# A minibinder against a DUF177 domain-containing protein

Target, from a Tissierellia bacterium: MKKLISALQFQNSVEFDENYLLDLGGEGEDKAHIWGRLSREGQEYVLDYEGDALLSSTCDRCLEACQCSIHVDYCEQLDEETMEMGLEEIARQEFILQRPLQILCSQDCKGLCIHCGANLNKGACNCEAPVDPRLEKLLTLIKD

Starting binder, 71 residues: QSKRERKRRKKFEMLQKKMIKLVKNKMKTKVYRLQFVFTLRRLFRLAKLDPDMRKELAVFREKVEEMMRRN

The site combined target strands carrying Asp48, Asp73 and Glu76, a helix presenting Glu94, Ile96 and Leu97, and the following loop with Arg99 and Leu101. The binder's first two helices met its acids with basic side chains and its nonpolar surface with hydrophobic ones. All structures and binding outcomes here were predicted, not measured.

Each design was made from, and compared with, the best one so far, called the template.

## Around target Glu76

In a quick predicted verdict, R45S with L46H seemed binding-neutral. On binder helix 2, Arg45 had only grazed the target, so serine gave up little. His46 kept leucine's packing against target Glu76 and added a hydrogen bond to it. The starting binder remained the template.

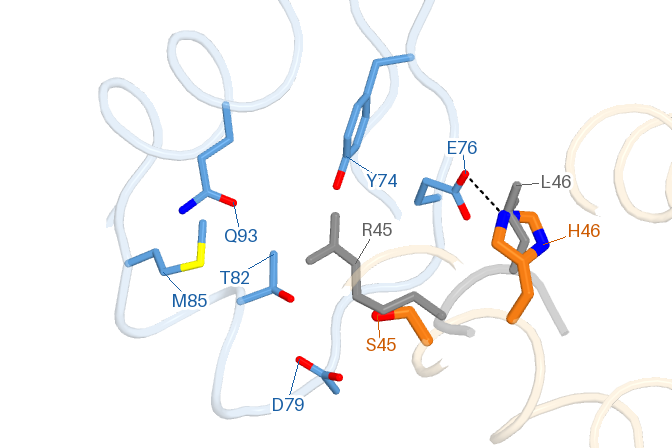
R45S and L46H near target Glu76, Asp79 and Thr82, with old side chains gray, new ones orange and target residues blue. These views use one predicted model apiece and draw its polar contacts as dashes; the discussion ignores those that don't recur across predictions.

The short version for N25Q with L46D was much worse predicted binding. Gln25, on helix 1, lost only a faint touch on target Leu101. Asp46 put a negative charge beside target Glu76, where leucine had packed, making repulsion the likelier cause.

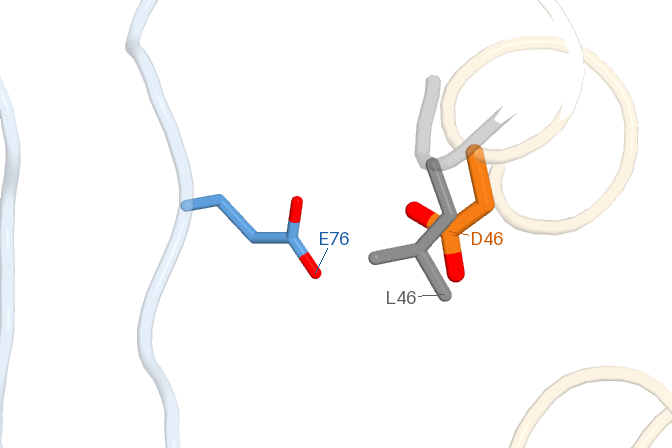
L46D beside target Glu76.

## The Leu97 to Leu101 stretch and the acidic strands

K18W with L22M probably impaired binding severely, going by the prediction. On helix 1, Lys18 had hydrogen-bonded to the backbone of target Leu97 and Arg99, and Leu22 had rested on target Leu101. Bulky tryptophan may not have fitted there, but no reliable pose emerged to show it.

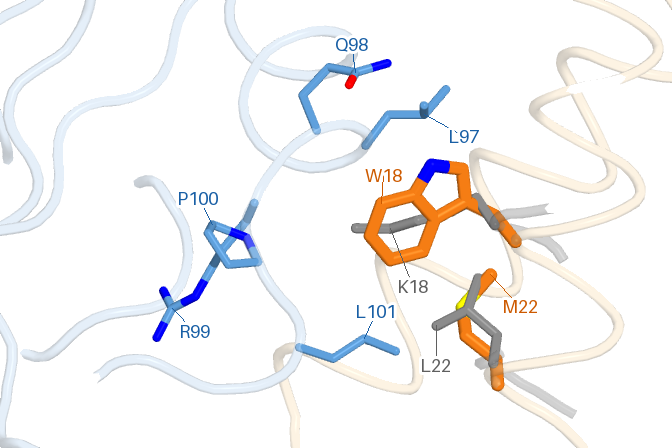
K18W and L22M with target Leu97 through Leu101.

The computed guess was that R4K, L22Y and F38E greatly weakened binding. Binder Arg4 had paired with target Glu41, Leu22 had met Leu101, and Phe38 had covered Gln93, Ile96 and Leu97. The new placement was uncertain, though burying glutamate on that largely nonpolar patch would plausibly be costly.

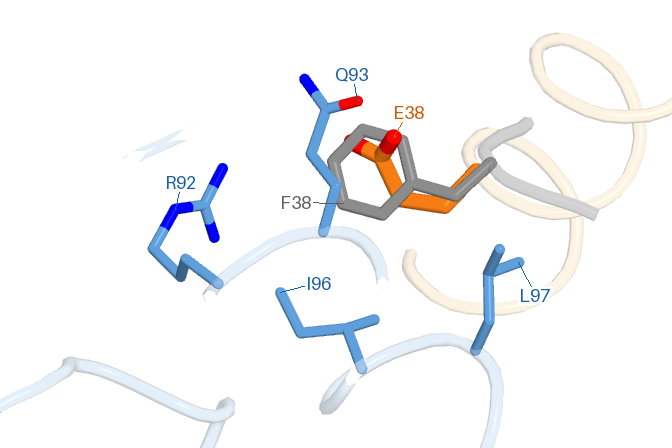
F38E with target Gln93, Ile96 and Leu97.

Modelled next were K11L, L22Q and K30R, which appeared to impair binding sharply. Leu11 could not keep lysine's salt bridges to target Asp73 and Glu94 or its backbone hydrogen bond, and Gln22 hardly reached target Leu101. Arg30 gained bonds to target Asp23 and the Gly25 backbone, apparently too little compensation.

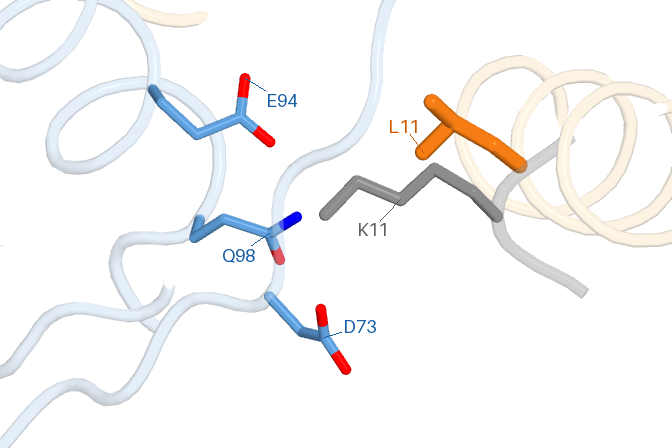
K11L with target Asp73, Glu94 and Gln98.

On a quick reading of the prediction, K7Q, M14Y and R41Y seemed to hurt binding. Tyr14 on helix 1 packed against and hydrogen-bonded to target Gln98, while Tyr41 on helix 2 found no partner. Neutral Gln7 lost the salt bridge to target Asp48, which may have contributed.

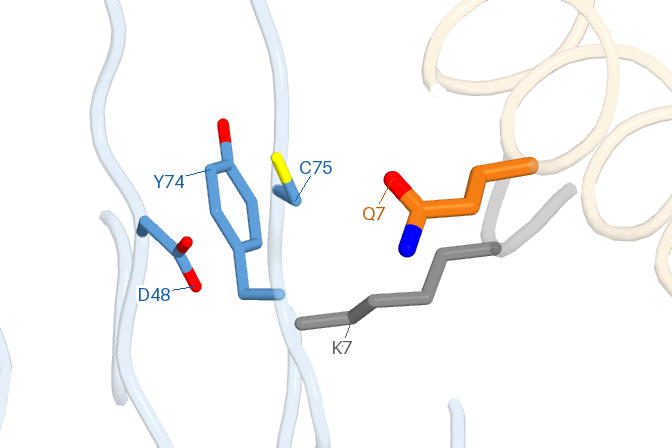
K7Q with target Asp48, Tyr74 and Cys75.

For K30L with Q35F, the short version was far worse expected binding. Lys30 had no lasting contact, but Gln35 on helix 2 had hydrogen-bonded to the backbone of target Ile96 and Arg99. Phenylalanine's ring cannot make those bonds, perhaps explaining why the binder could not be placed reliably.

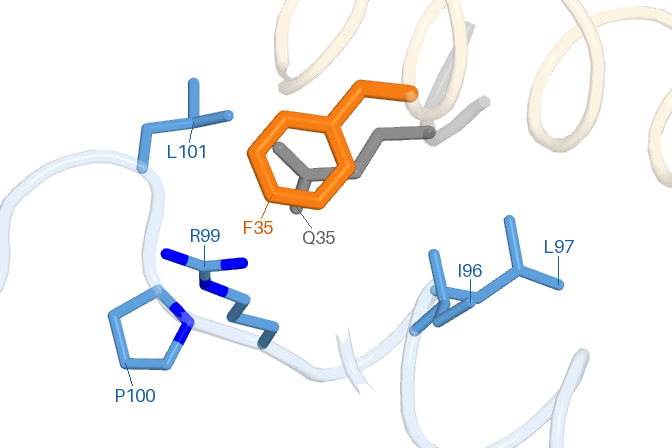
Q35F with target Ile96, Arg99 and Leu101.

K18E with R41M probably impaired binding badly, as modelled. Met41 lost only a glancing contact with target Gln93. Glu18 lost both bonds to the target backbone, presumably because a carboxylate cannot donate hydrogen bonds to carbonyl oxygens as lysine does.

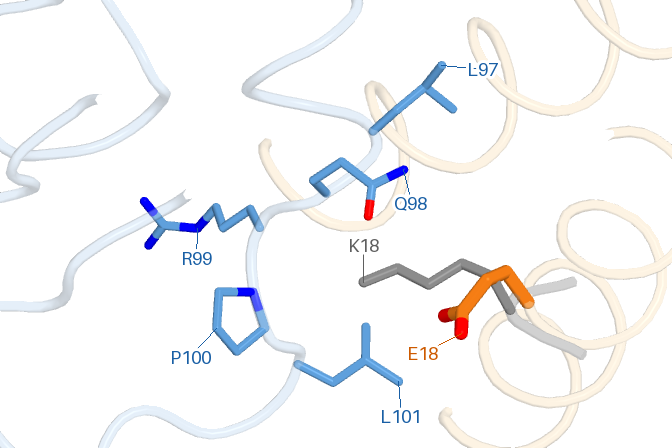
K18E with target Leu97 through Leu101.

## The rim and the hydrophobic centre

The prediction suggested that R4Q, L22H and R45I weakened binding greatly. They removed the charge that had paired with target Glu41, put a more polar group where leucine had met target Leu101, and replaced the lightly engaged Arg45. Without a trustworthy pose, the cause stayed unresolved.

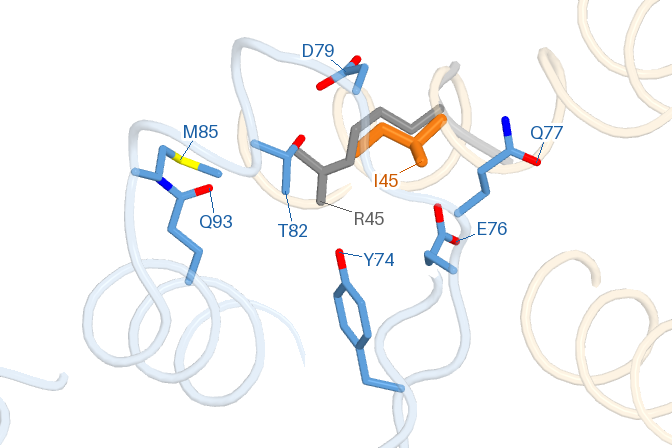
R45I laid onto the earlier design's pose, near target Glu76, Asp79 and Thr82.

When R4L, Q35I and R41Y were modelled, binding appeared much poorer. Leu4 lay along target Cys75 to Gln77, and Tyr41 hydrogen-bonded to target Glu81. Ile35 touched target Arg99 but lacked glutamine's backbone bonds, a loss that may have outweighed those gains.

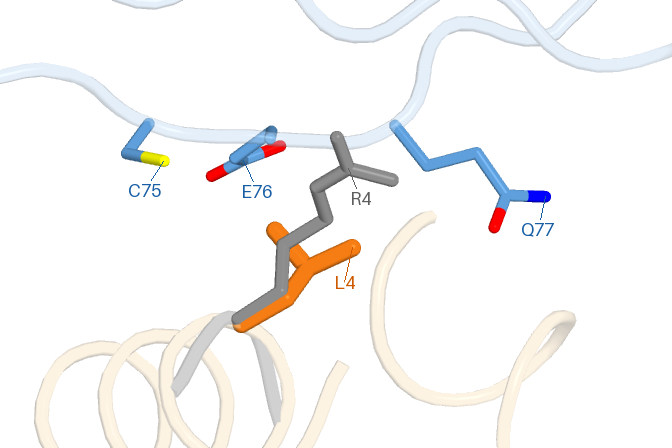
R4L with target Cys75, Glu76 and Gln77, the old binder laid onto the new pose.

At a quick look, Q1S with M27L seemed to help predicted binding. Both lay in binder loops, with no stable target contact before or after. Binder Lys7 took over the salt bridge to target Asp73 from Lys11, and packing around target Glu76 shifted, but the contacts did not explain the gain. This design became the template.

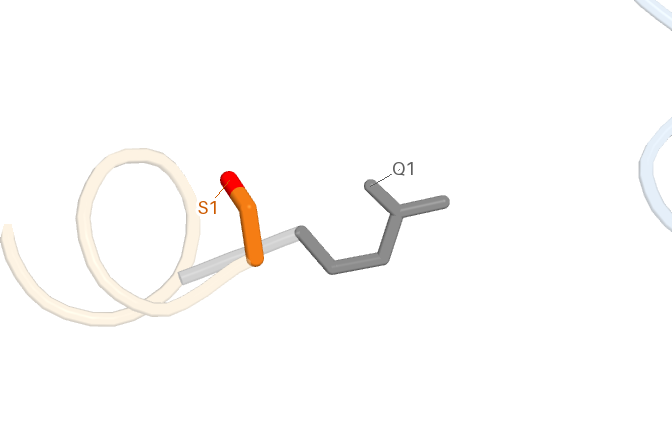
Q1S, with no target residue near enough to draw.

In short, R4F, L15I and R42L gave far worse computed binding. Phe4 traded the target Glu41 salt bridge for packing on Val46 alongside Cys75, and position 15 stayed marginal. Leu42, on helix 2, still met target Leu97 but lost arginine's salt bridges to Glu76 and Glu94, plausibly the main cost.

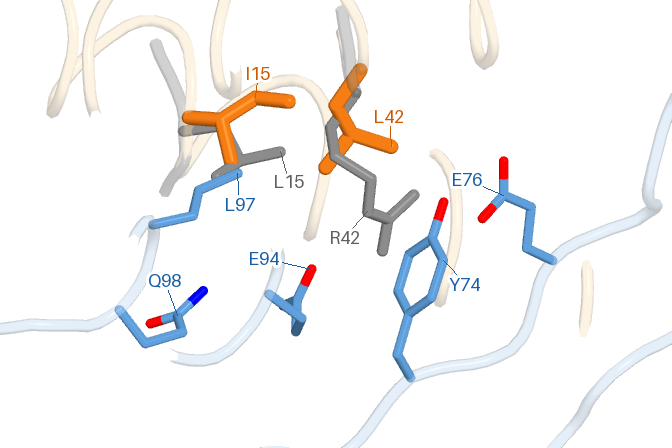
R42L and L15I with target Glu76, Glu94 and Leu97.

K21E with F38L probably improved binding, according to the prediction. Glu21 only brushed target Leu101, as lysine had. Leu38 kept hydrophobic packing against target Gln93 and Ile96 while losing Leu97. The smaller side chain may have seated better, though neither mutation was tested alone. Both entered the template.

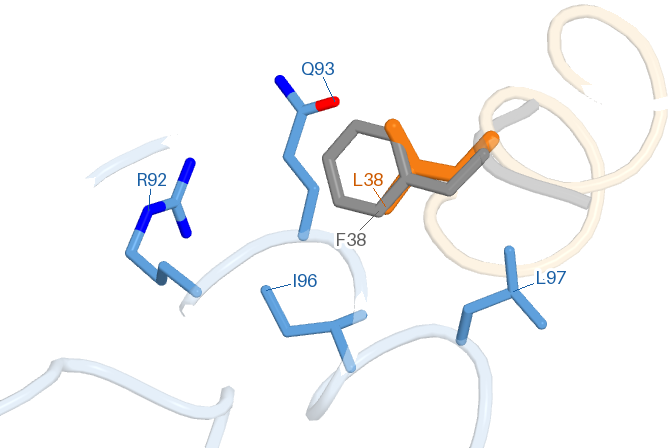
F38L with target Gln93, Ile96 and Leu97.

The modelled guess was that Q35I with L46H weakened binding severely. His46 hydrogen-bonded to target Glu76, as it had in the earlier neutral design. Suspicion therefore fell on Ile35, which again forfeited the bonds to the backbone of target Ile96 and Arg99.

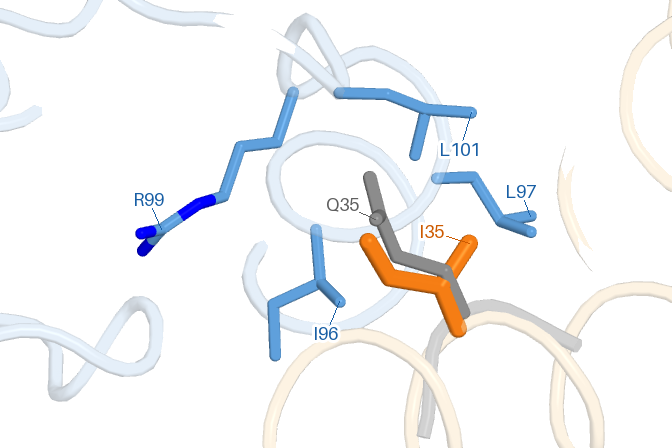
Q35I with target Ile96, Leu97, Arg99 and Leu101.

Modelled together, R4V, R41Q and L49F appeared to enhance binding. Val4 kept contact with target Val46, and Phe49 on helix 2 reached target Gln77, where the template's leucine had no steady contact. Salt bridges to target Glu41 and Glu81 disappeared, suggesting that these outlying ion pairs were dispensable here. All three mutations were carried forward.

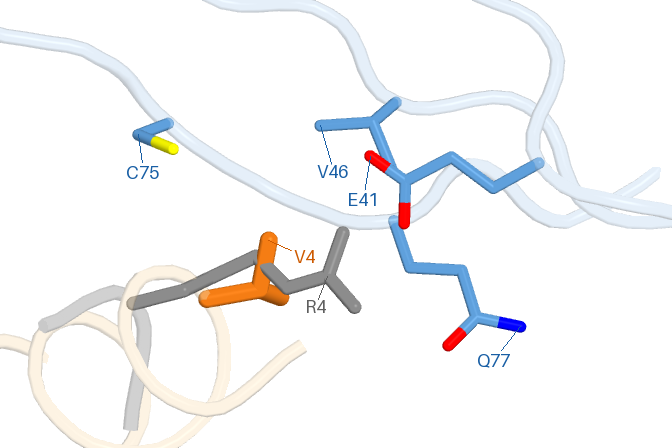
R4V with target Glu41, Val46, Cys75 and Gln77.

## Polar contacts around target Leu97 and Gln98

A quick pass on K17G with K18R suggested little change in predicted binding. Position 17 stayed clear of the target. Arg18 kept the hydrogen bond to the target Leu97 backbone but lost Arg99 and Leu101, so another positively charged donor may have sufficed. The template was kept.

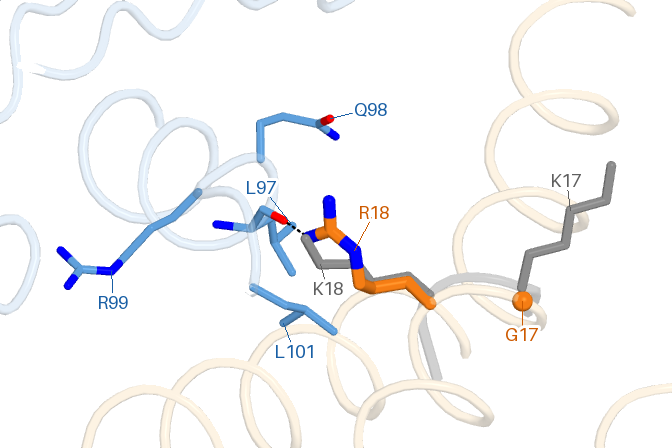
K18R and K17G with target Leu97, Arg99 and Leu101.

The short version for K18Q with R42Y was worse expected binding. Gln18 held the same single backbone bond that arginine had, without the charge. Tyr42 hydrogen-bonded to target Glu76 but could not form salt bridges with it or Glu94. Either lost charge could have mattered.

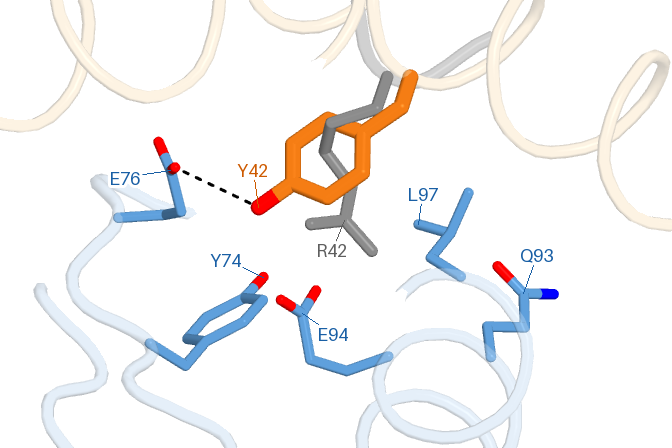
R42Y with target Glu76, Glu94 and Leu97.

M14Q with M68I probably made little difference to computed binding. Gln14 turned a faint touch on target Gln98 into a hydrogen bond, perhaps worth little in competition with water. Position 68, on helix 3, stayed off the target. Neither mutation was kept.

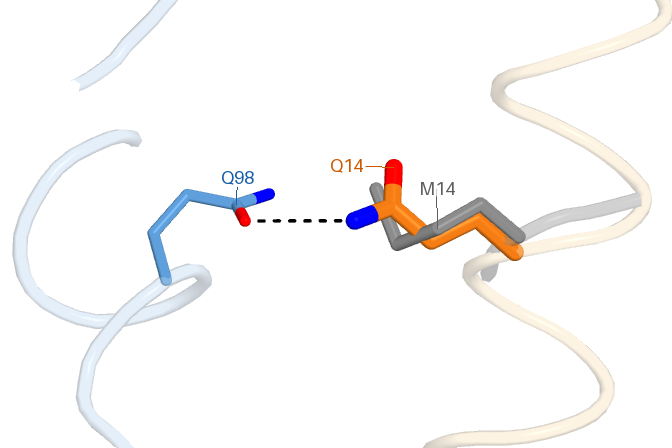
M14Q beside target Gln98.

## The whole interface

The best design carried Q1S, R4V, K21E, M27L, F38L, R41Q and L49F. It was predicted to bind far better than the starting binder, with a confidently modelled interface.

Final binder: SSKVERKRRKKFEMLQKKMIELVKNKLKTKVYRLQFVLTLQRLFRLAKFDPDMRKELAVFREKVEEMMRRN

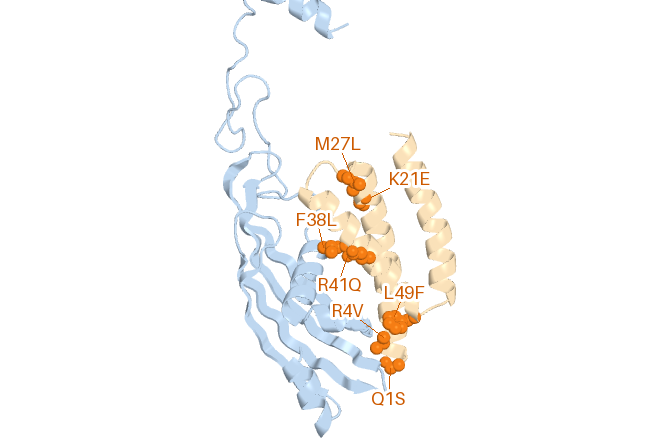
The final complex, with the target pale blue, the binder pale orange and side chains changed from the start as orange spheres.

The predictions favored hydrogen-bond donors facing the target backbone from Ile96 to Arg99: glutamine at binder position 35, and lysine or arginine at 18. They also favored positive charges at 11 and 42, where Lys11 met target Glu94 and Arg42 bridged Glu76 and Glu94. Hydrophobic binder residues Leu15, Leu22, Leu34 and Leu38 covered target Ile96, Leu97 and Leu101, while binder Val4 and Phe49 packed at the rim.

Designs fared worse in prediction when they put acids at binder positions 18, 38 or 46, made 35 hydrophobic, removed the charge at 11 or 42, or replaced Leu22. Because the mutations always came in groups, each of these preferences remained an inference.